Biochemist: The target is the DUF7344 domain-containing protein from Haladaptatus sp. W1.

Target sequence: MTGRQTRESTIELAGRRDTTLSATMLFDVLASPHRRFILTHMSPENEITVDELARRLVIWETDRMVTDTVDENSHRIRTKLVHVHLPKLADKGLIDYDREQGTVVLRETEALDAIEQFLELTDHL

Starting minibinder sequence: PSLRELIRRAEEAISEAERAPPSEARRKARIASKAWLEAAESLKDKMKAVEESGGDPEERRELEVQLEEIIRLLARVRRILASL

Predicted starting complex, target first:
């Protein structure tokens, strides 16, 4: 779990102060529980494979760890990671996604800090 | 209640907490935080629905405006909580 808690991480959308923290970027992060998980449950600057990330998402999403169900859901989630979630996060500069290696690195940025602060309040209140 | 109504209720609760005397400050802050959370959760649900339906641009634009409003309210809630 990465920390947050800086005054610069408070998000304000009036004017142009933080276009990388715009409502558009926040919408793209907040609209998917999977994208929220990726940004809050990876260690910044550490590499993970898409396959391992998919497995972690399945485990996080359900308390049911039945073998066949987990495997089936991992394949489904991996497909969405490759085609939807990872490209969206990479386009926003929040991750580096290496398609050939099948690896993902979460980048530590001011935008990530602000997003984590917002998510912590909404998810833990 | 609609998302617009939840946002209005949160705005009202936050305004009340901002004007509360010290003897009411913690109670009003809790009411404001809860009202804000209800609006934020409704917004999350609606954003997810738009994402799953292919992202109708007009509906998305409206939700982005409401997200901006909810974020402004969050800043006020955080100031209220910090003053306790």

Structural biologist: All structures and binding outcomes here are computed predictions, not measurements.

Biochemist: Does mutating Glu64 to Lys and Glu68 to Arg, in the binder's helix 3, make it a better binder?

Structural biologist: No, a far worse one, by prediction. Both glutamates lie against target Ala23, with Glu64 also meeting Phe27, while the variant has no reliable placement. Reversing both charges may be unfavorable, but their effects can't be separated.

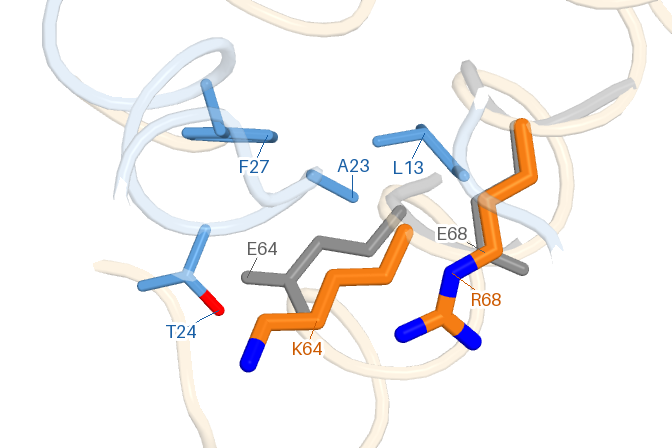
Glu64 to Lys and Glu68 to Arg overlaid on the parent's pose, with old side chains gray, new ones orange, and target residues, including Ala23 and Phe27, blue. These views use one predicted model apiece and draw its polar contacts as dashes; the description keeps to bonds found in a majority of the models.

Biochemist: Do Leu37 to Tyr, in helix 2, and Arg60 to Lys, in helix 3, push affinity up or down?

Structural biologist: Far down, in the model. Leu37 rests on target Thr122 and Leu125. Arg60 touches target Phe27, hydrogen-bonds to the Thr24 backbone and forms a salt bridge with Asp28. Lysine keeps the charge but may not reproduce that network, though the variant's docking is too uncertain to tell.

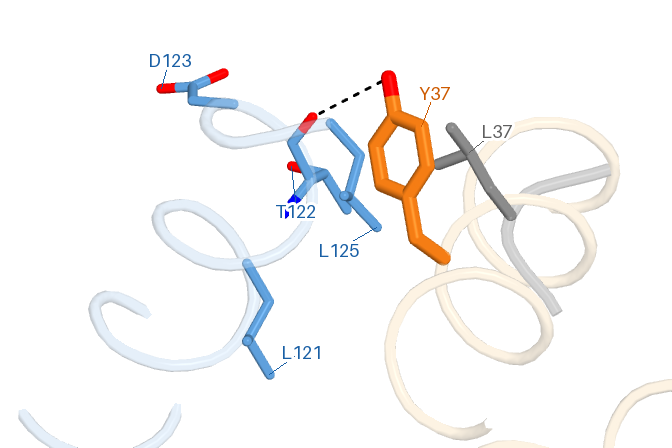
Leu37 to Tyr beside target Thr122 and Leu125.

Biochemist: Is the Trp36 to Phe variant stronger or weaker than the parent?

Structural biologist: Weaker, as predicted. From helix 2, tryptophan spans target Phe118, Leu121, Thr122 and Leu125. Phenylalanine holds no steady contact, and binder Met47, Val50 and Ile71 lose contacts too. The smaller ring seems unable to cover this largely hydrophobic patch.

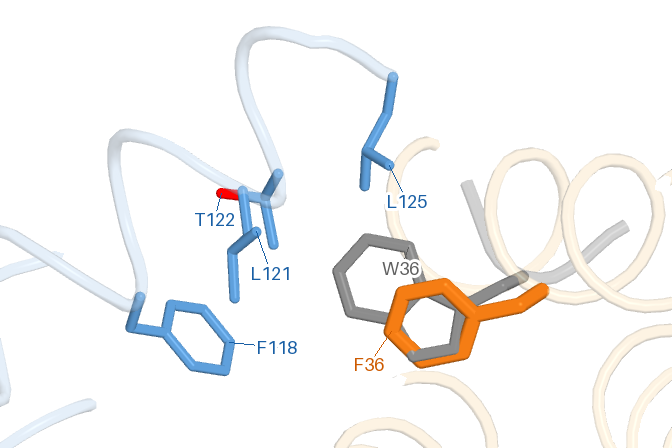
Trp36 to Phe beside target Phe118, Leu121, Thr122 and Leu125.

Biochemist: Do Leu63 to Phe, Glu64 to Ala and Leu74 to Val, all in helix 3, reduce binding?

Structural biologist: Yes, predicted binding falls sharply. In the parent, Leu63 and Glu64 meet target Phe27, and Leu74 meets Leu121. The variant finds no convincing fit, perhaps because the surface holding Phe27 is reshaped.

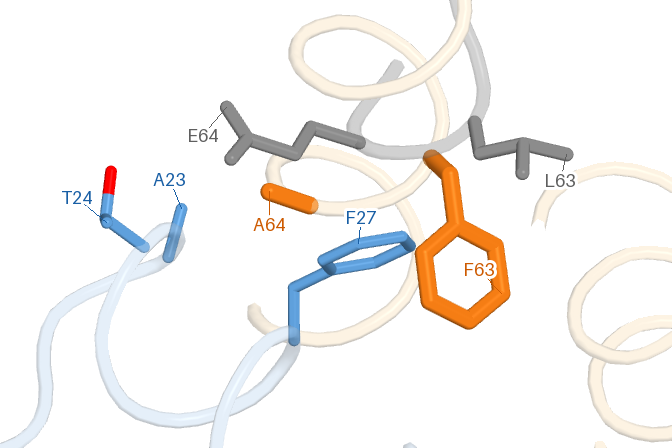
Leu63 to Phe and Glu64 to Ala near target Ala23, Thr24 and Phe27.

Biochemist: How does Arg60 to Tyr with Leu63 to Asp and Glu64 to Ile stack up against the parent?

Structural biologist: Behind it in predicted binding. All three original side chains touch target Phe27, and the new contacts are uncertain. Removing the partner of target Asp28 and putting a carboxylate beside an aromatic ring are both plausible costs.

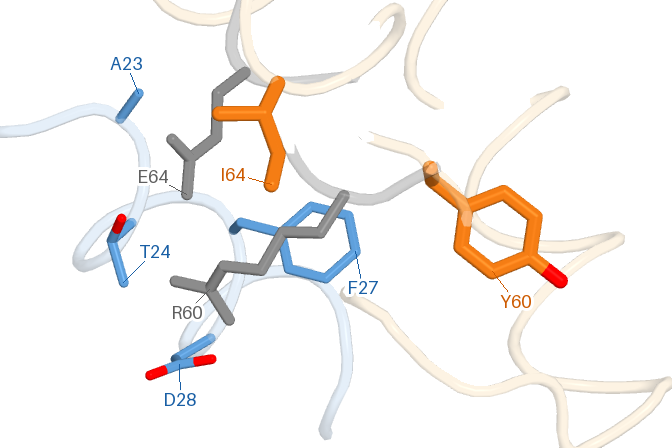
Arg60 to Tyr and Glu64 to Ile near target Phe27 and Asp28.

Biochemist: Do Met47 to Arg and Arg78 to Lys make a better binder?

Structural biologist: No, a much worse one is predicted, with no dependable pose. Met47, in helix 2, nestles against target Phe27, Leu30 and Ala31, while Arg78, in helix 3, touches Gln117. I suspect the cost of burying a charge in methionine's nonpolar site, but neither mutation is isolated.

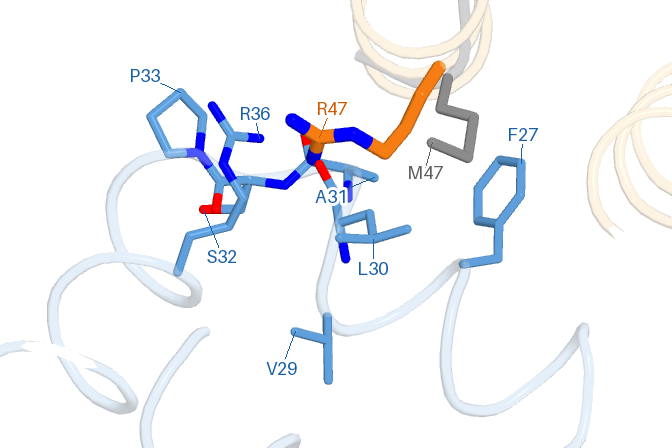
Met47 to Arg overlaid on the parent's pose, near target Phe27, Leu30 and Ala31.

Biochemist: Does Glu68 to Ile move affinity up or down?

Structural biologist: Neither direction, the prediction suggests. Isoleucine keeps the contact with target Ala23 and adds Ile11, without evident benefit. The negative charge at 68 appears dispensable, and the starting design remains the parent.

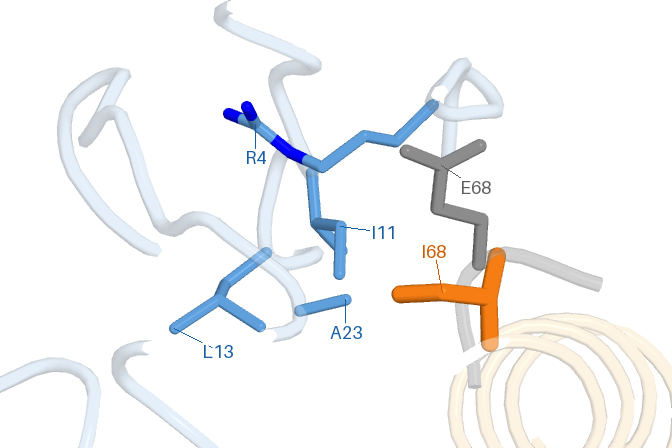
Glu68 to Ile beside target Ile11 and Ala23.

Biochemist: Is Leu63 to Asp with Glu68 to Arg a stronger binder or a weaker one?

Structural biologist: A far weaker one, in the model. The parent's Leu63 lies against target Phe27 and its Glu68 against Ala23, but the variant can't be placed with confidence. Aspartate is costly to strip of water, so it probably suits Phe27 poorly, and the arginine may contribute.

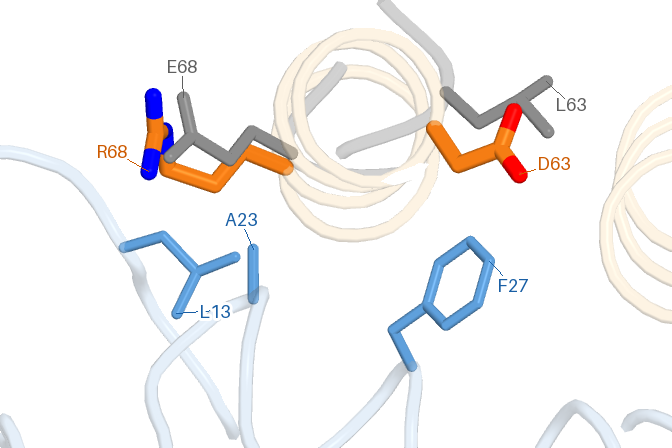
Leu63 to Asp and Glu68 to Arg overlaid on the parent's pose, near target Ala23 and Phe27.

Biochemist: Do Ala40 to Val, Lys48 to Tyr and Glu52 to Gln, in helix 2, reduce binding?

Structural biologist: No, they increase predicted binding. Ala40 only grazes target Thr122, whereas valine sits against it. Lys48 skims target Ala31 and Pro33, whereas tyrosine settles on Pro33, a common pairing of aromatic ring and proline. Position 52 has no steady contact either way. Binder Lys44 also gains target Arg36, while Trp36 loses Leu125. Closer packing may explain the shared gain, and this variant becomes the parent.

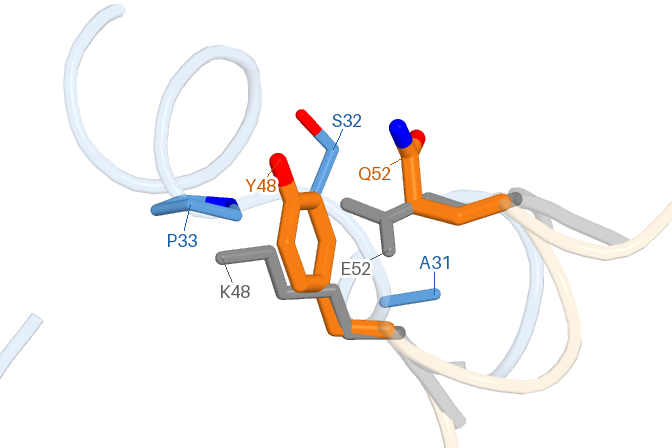
Lys48 to Tyr and Glu52 to Gln with target Ala31, Ser32 and Pro33.

Biochemist: How does Leu63 to Ala with Leu67 to Lys compare with that parent?

Structural biologist: Far behind it in modelled binding. These helix 3 leucines cover target Phe27 and Leu26, respectively, and without them no clear binding mode emerges. Shrinking one and charging the other likely spoils a hydrophobic match.

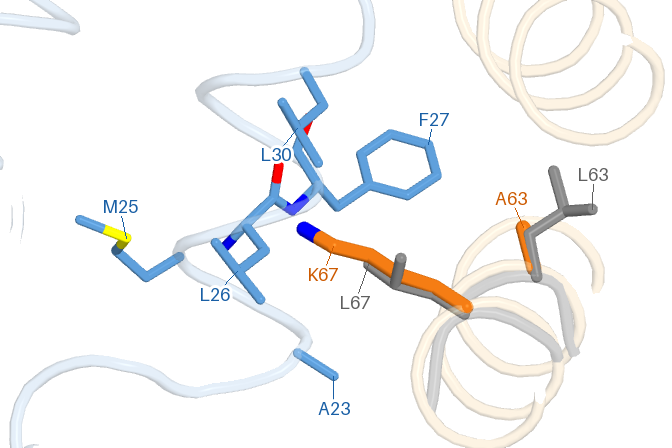
Leu63 to Ala and Leu67 to Lys overlaid on the parent's pose, near target Leu26 and Phe27.

Biochemist: Do Lys44 to Ser and Leu63 to Thr improve the binder?

Structural biologist: No, it is predicted to be far worse. In helix 2, serine removes a positive charge close to target Arg36, but also most of lysine's contact with it. Thr63 still meets target Phe27, and binder Ile71 gains Leu26. The smaller, more polar threonine may shield Phe27 less well, though the contacts hardly explain so large a drop.

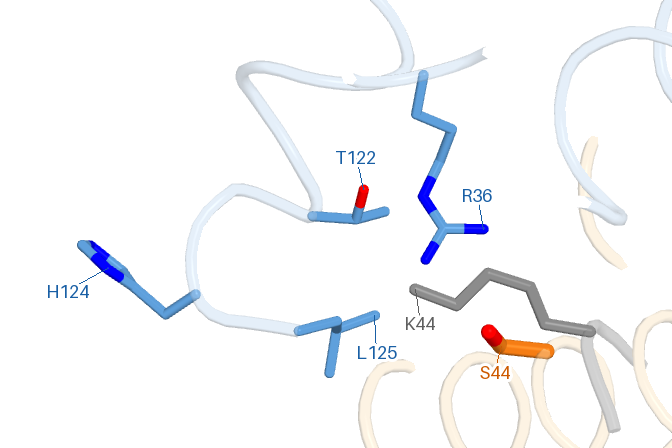
Lys44 to Ser with target Arg36, Thr122 and Leu125.

Biochemist: Which way do Leu37 to Phe and Leu63 to Phe push affinity?

Structural biologist: Steeply down, by prediction. Leu37 touches target Thr122 and Leu63 touches Phe27, while the variant's position is unresolved. Both replacements are hydrophobic, so bulk or shape is the likelier problem.

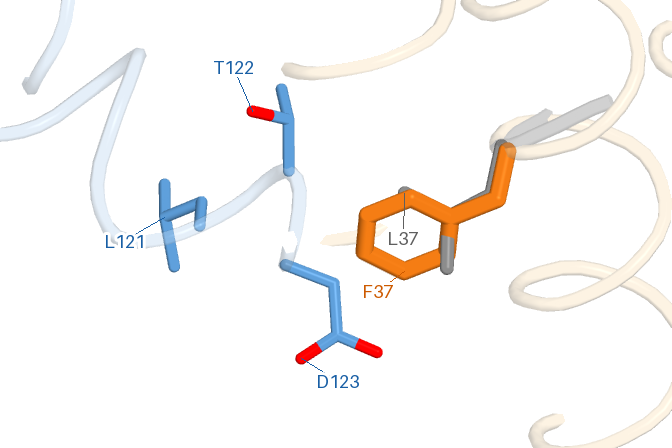
Leu37 to Phe overlaid on the parent's pose, near target Leu121, Thr122 and Asp123.

Biochemist: Which describes Ser42 to Thr with Leu74 to Val, stronger or weaker?

Structural biologist: Stronger, in the prediction. Position 42, in helix 2, has no lasting target contact before or after, and Val74 keeps the contact that Leu74 now makes with target Phe118. But the pose shifts. Binder Ser33 reaches target Leu125, and Trp36 reaches Leu121 and Leu125, while binder Val40, Lys44 and Val50 lose contacts. The shorter valine may let the helices reseat, though Thr42 could matter too. Both carry forward, and the earlier setback involving Val74 may reflect its companion mutations.

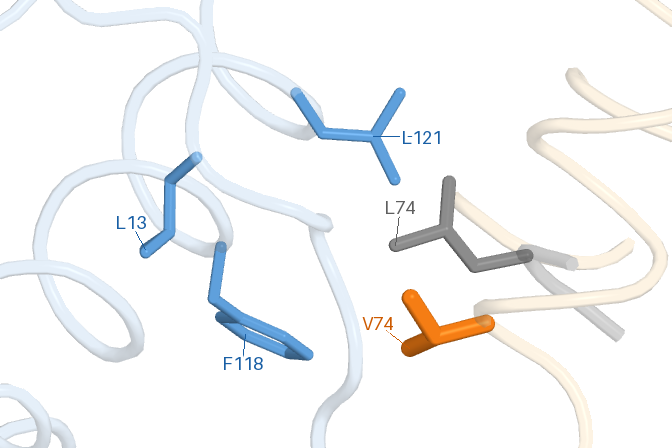
Leu74 to Val near target Leu13, Phe118 and Leu121.

Biochemist: Does Ile71 to Phe, in helix 3, reduce binding?

Structural biologist: No, it raises predicted binding. Isoleucine touches target Ala23 and Leu26, whereas phenylalanine reaches Leu13, Leu26, Leu30 and Phe118. The larger ring seems to fill a hydrophobic pocket between the target's loop and helices. Other contacts rearrange: binder Val50 regains target Phe27, for instance, while binder Arg78 loses a hydrogen bond to the Gln117 backbone. This variant is the new parent.

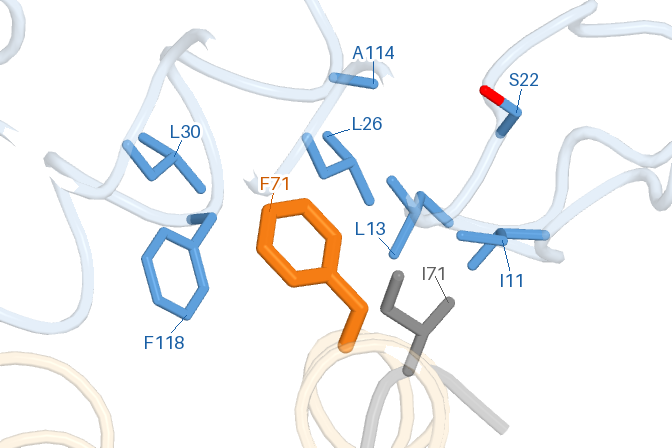
Ile71 to Phe among target Leu13, Leu26, Leu30 and Phe118.

Biochemist: How does Leu37 to Thr stack up against it?

Structural biologist: Roughly level in computed binding. Threonine gives up leucine's contacts with target Thr122 and Leu125, and binder Ser33 and Trp36 also lose Leu125. Gains elsewhere may compensate, including binder Val40 on target Thr122 and a hydrogen bond from binder Arg60 to the Thr24 backbone. The parent keeps Leu37.

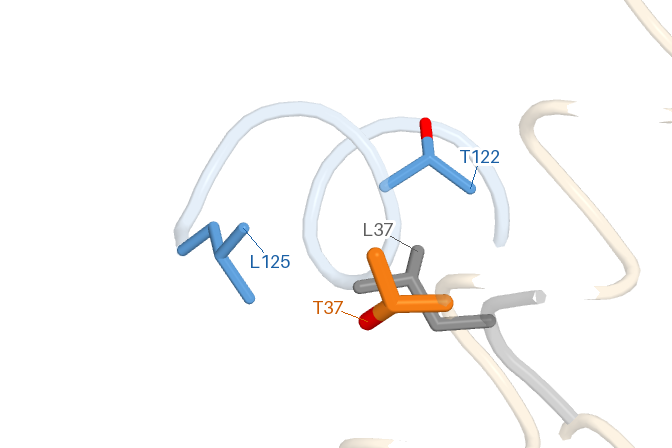
Leu37 to Thr beside target Thr122 and Leu125.

Biochemist: Do Leu37 to Val, Arg60 to Leu and Leu63 to Ile make a better binder?

Structural biologist: No, the model makes it far worse. Val37 keeps target Leu125 but loses Thr122. Leu60 and Ile63 still touch target Phe27, but the salt bridge to Asp28 is gone, and binder Glu64 loses Phe27. Hydrophobic contact may be a poor substitute for that charge pair, although the other mutations could share the blame.

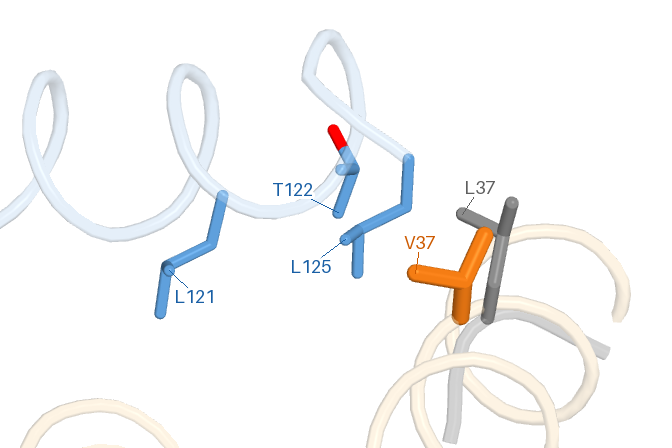
Leu37 to Val near target Leu121, Thr122 and Leu125.

Biochemist: Do Arg60 to Glu, Glu64 to Arg and Val77 to Asn, in helix 3, send affinity up or down?

Structural biologist: A long way down, as modelled. Glu60 still touches target Phe27 but can't pair with Asp28. Glu64 lies against target Ala23, Thr24 and Phe27 and hydrogen-bonds to Thr24, whereas arginine only brushes the last two. Asn77 loses valine's contact with target Leu121, and in a shifted pose binder Trp36 leaves Phe118 and Leu121. Net charge is unchanged, so charge placement or lost packing probably matters.

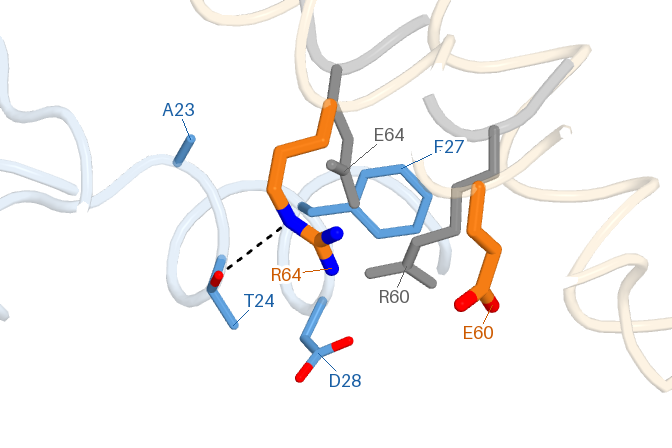
Arg60 to Glu and Glu64 to Arg near target Thr24, Phe27 and Asp28.

Biochemist: Which design is best overall?

Structural biologist: The one carrying Ala40 to Val, Ser42 to Thr, Lys48 to Tyr, Glu52 to Gln, Ile71 to Phe and Leu74 to Val. It is predicted to bind far better than the start, with a confidently modelled interface.

Final sequence: PSLRELIRRAEEAISEAERAPPSEARRKARIASKAWLEAVETLKDKMYAVEQSGGDPEERRELEVQLEEIFRLVARVRRILASL

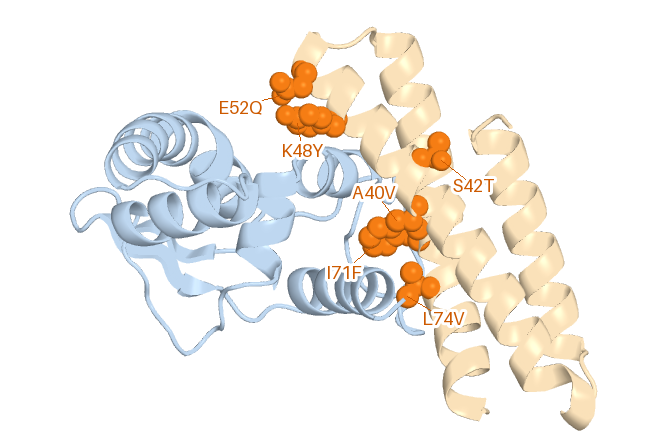
The final complex, with the target pale blue, the binder pale orange and side chains that differ from the start as orange spheres.

Biochemist: So what does this target want from a binder?

Structural biologist: The predictions favor a hydrophobic face on helices 2 and 3, edged with well-placed charges. The clearest evidence, from single mutations, supports large aromatics: Trp36 across target Phe118, Leu121, Thr122 and Leu125, and Phe71 among target Leu13, Leu26, Leu30 and Phe118.

Around target Phe27, they favor nonpolar Met47, Val50, Leu63 and Leu67. Nearby, binder Arg60 pairs with target Asp28, binder Glu64 hydrogen-bonds to Thr24, and binder Glu51, never varied, pairs with Arg35 and Lys88. The binder's Val40, Tyr48 and Val74 are favored only as parts of combinations, while position 37 tolerates threonine and 68 tolerates isoleucine.

They argue against shrinking Trp36, putting charges at 47, 63 or 67, and replacing Arg60, Leu63 or Glu64, even with lysine at 60 or isoleucine at 63. Apart from Trp36, those warnings rest on combined mutations, so they speak more firmly for preserving the whole cluster around target Phe27 than for any one member.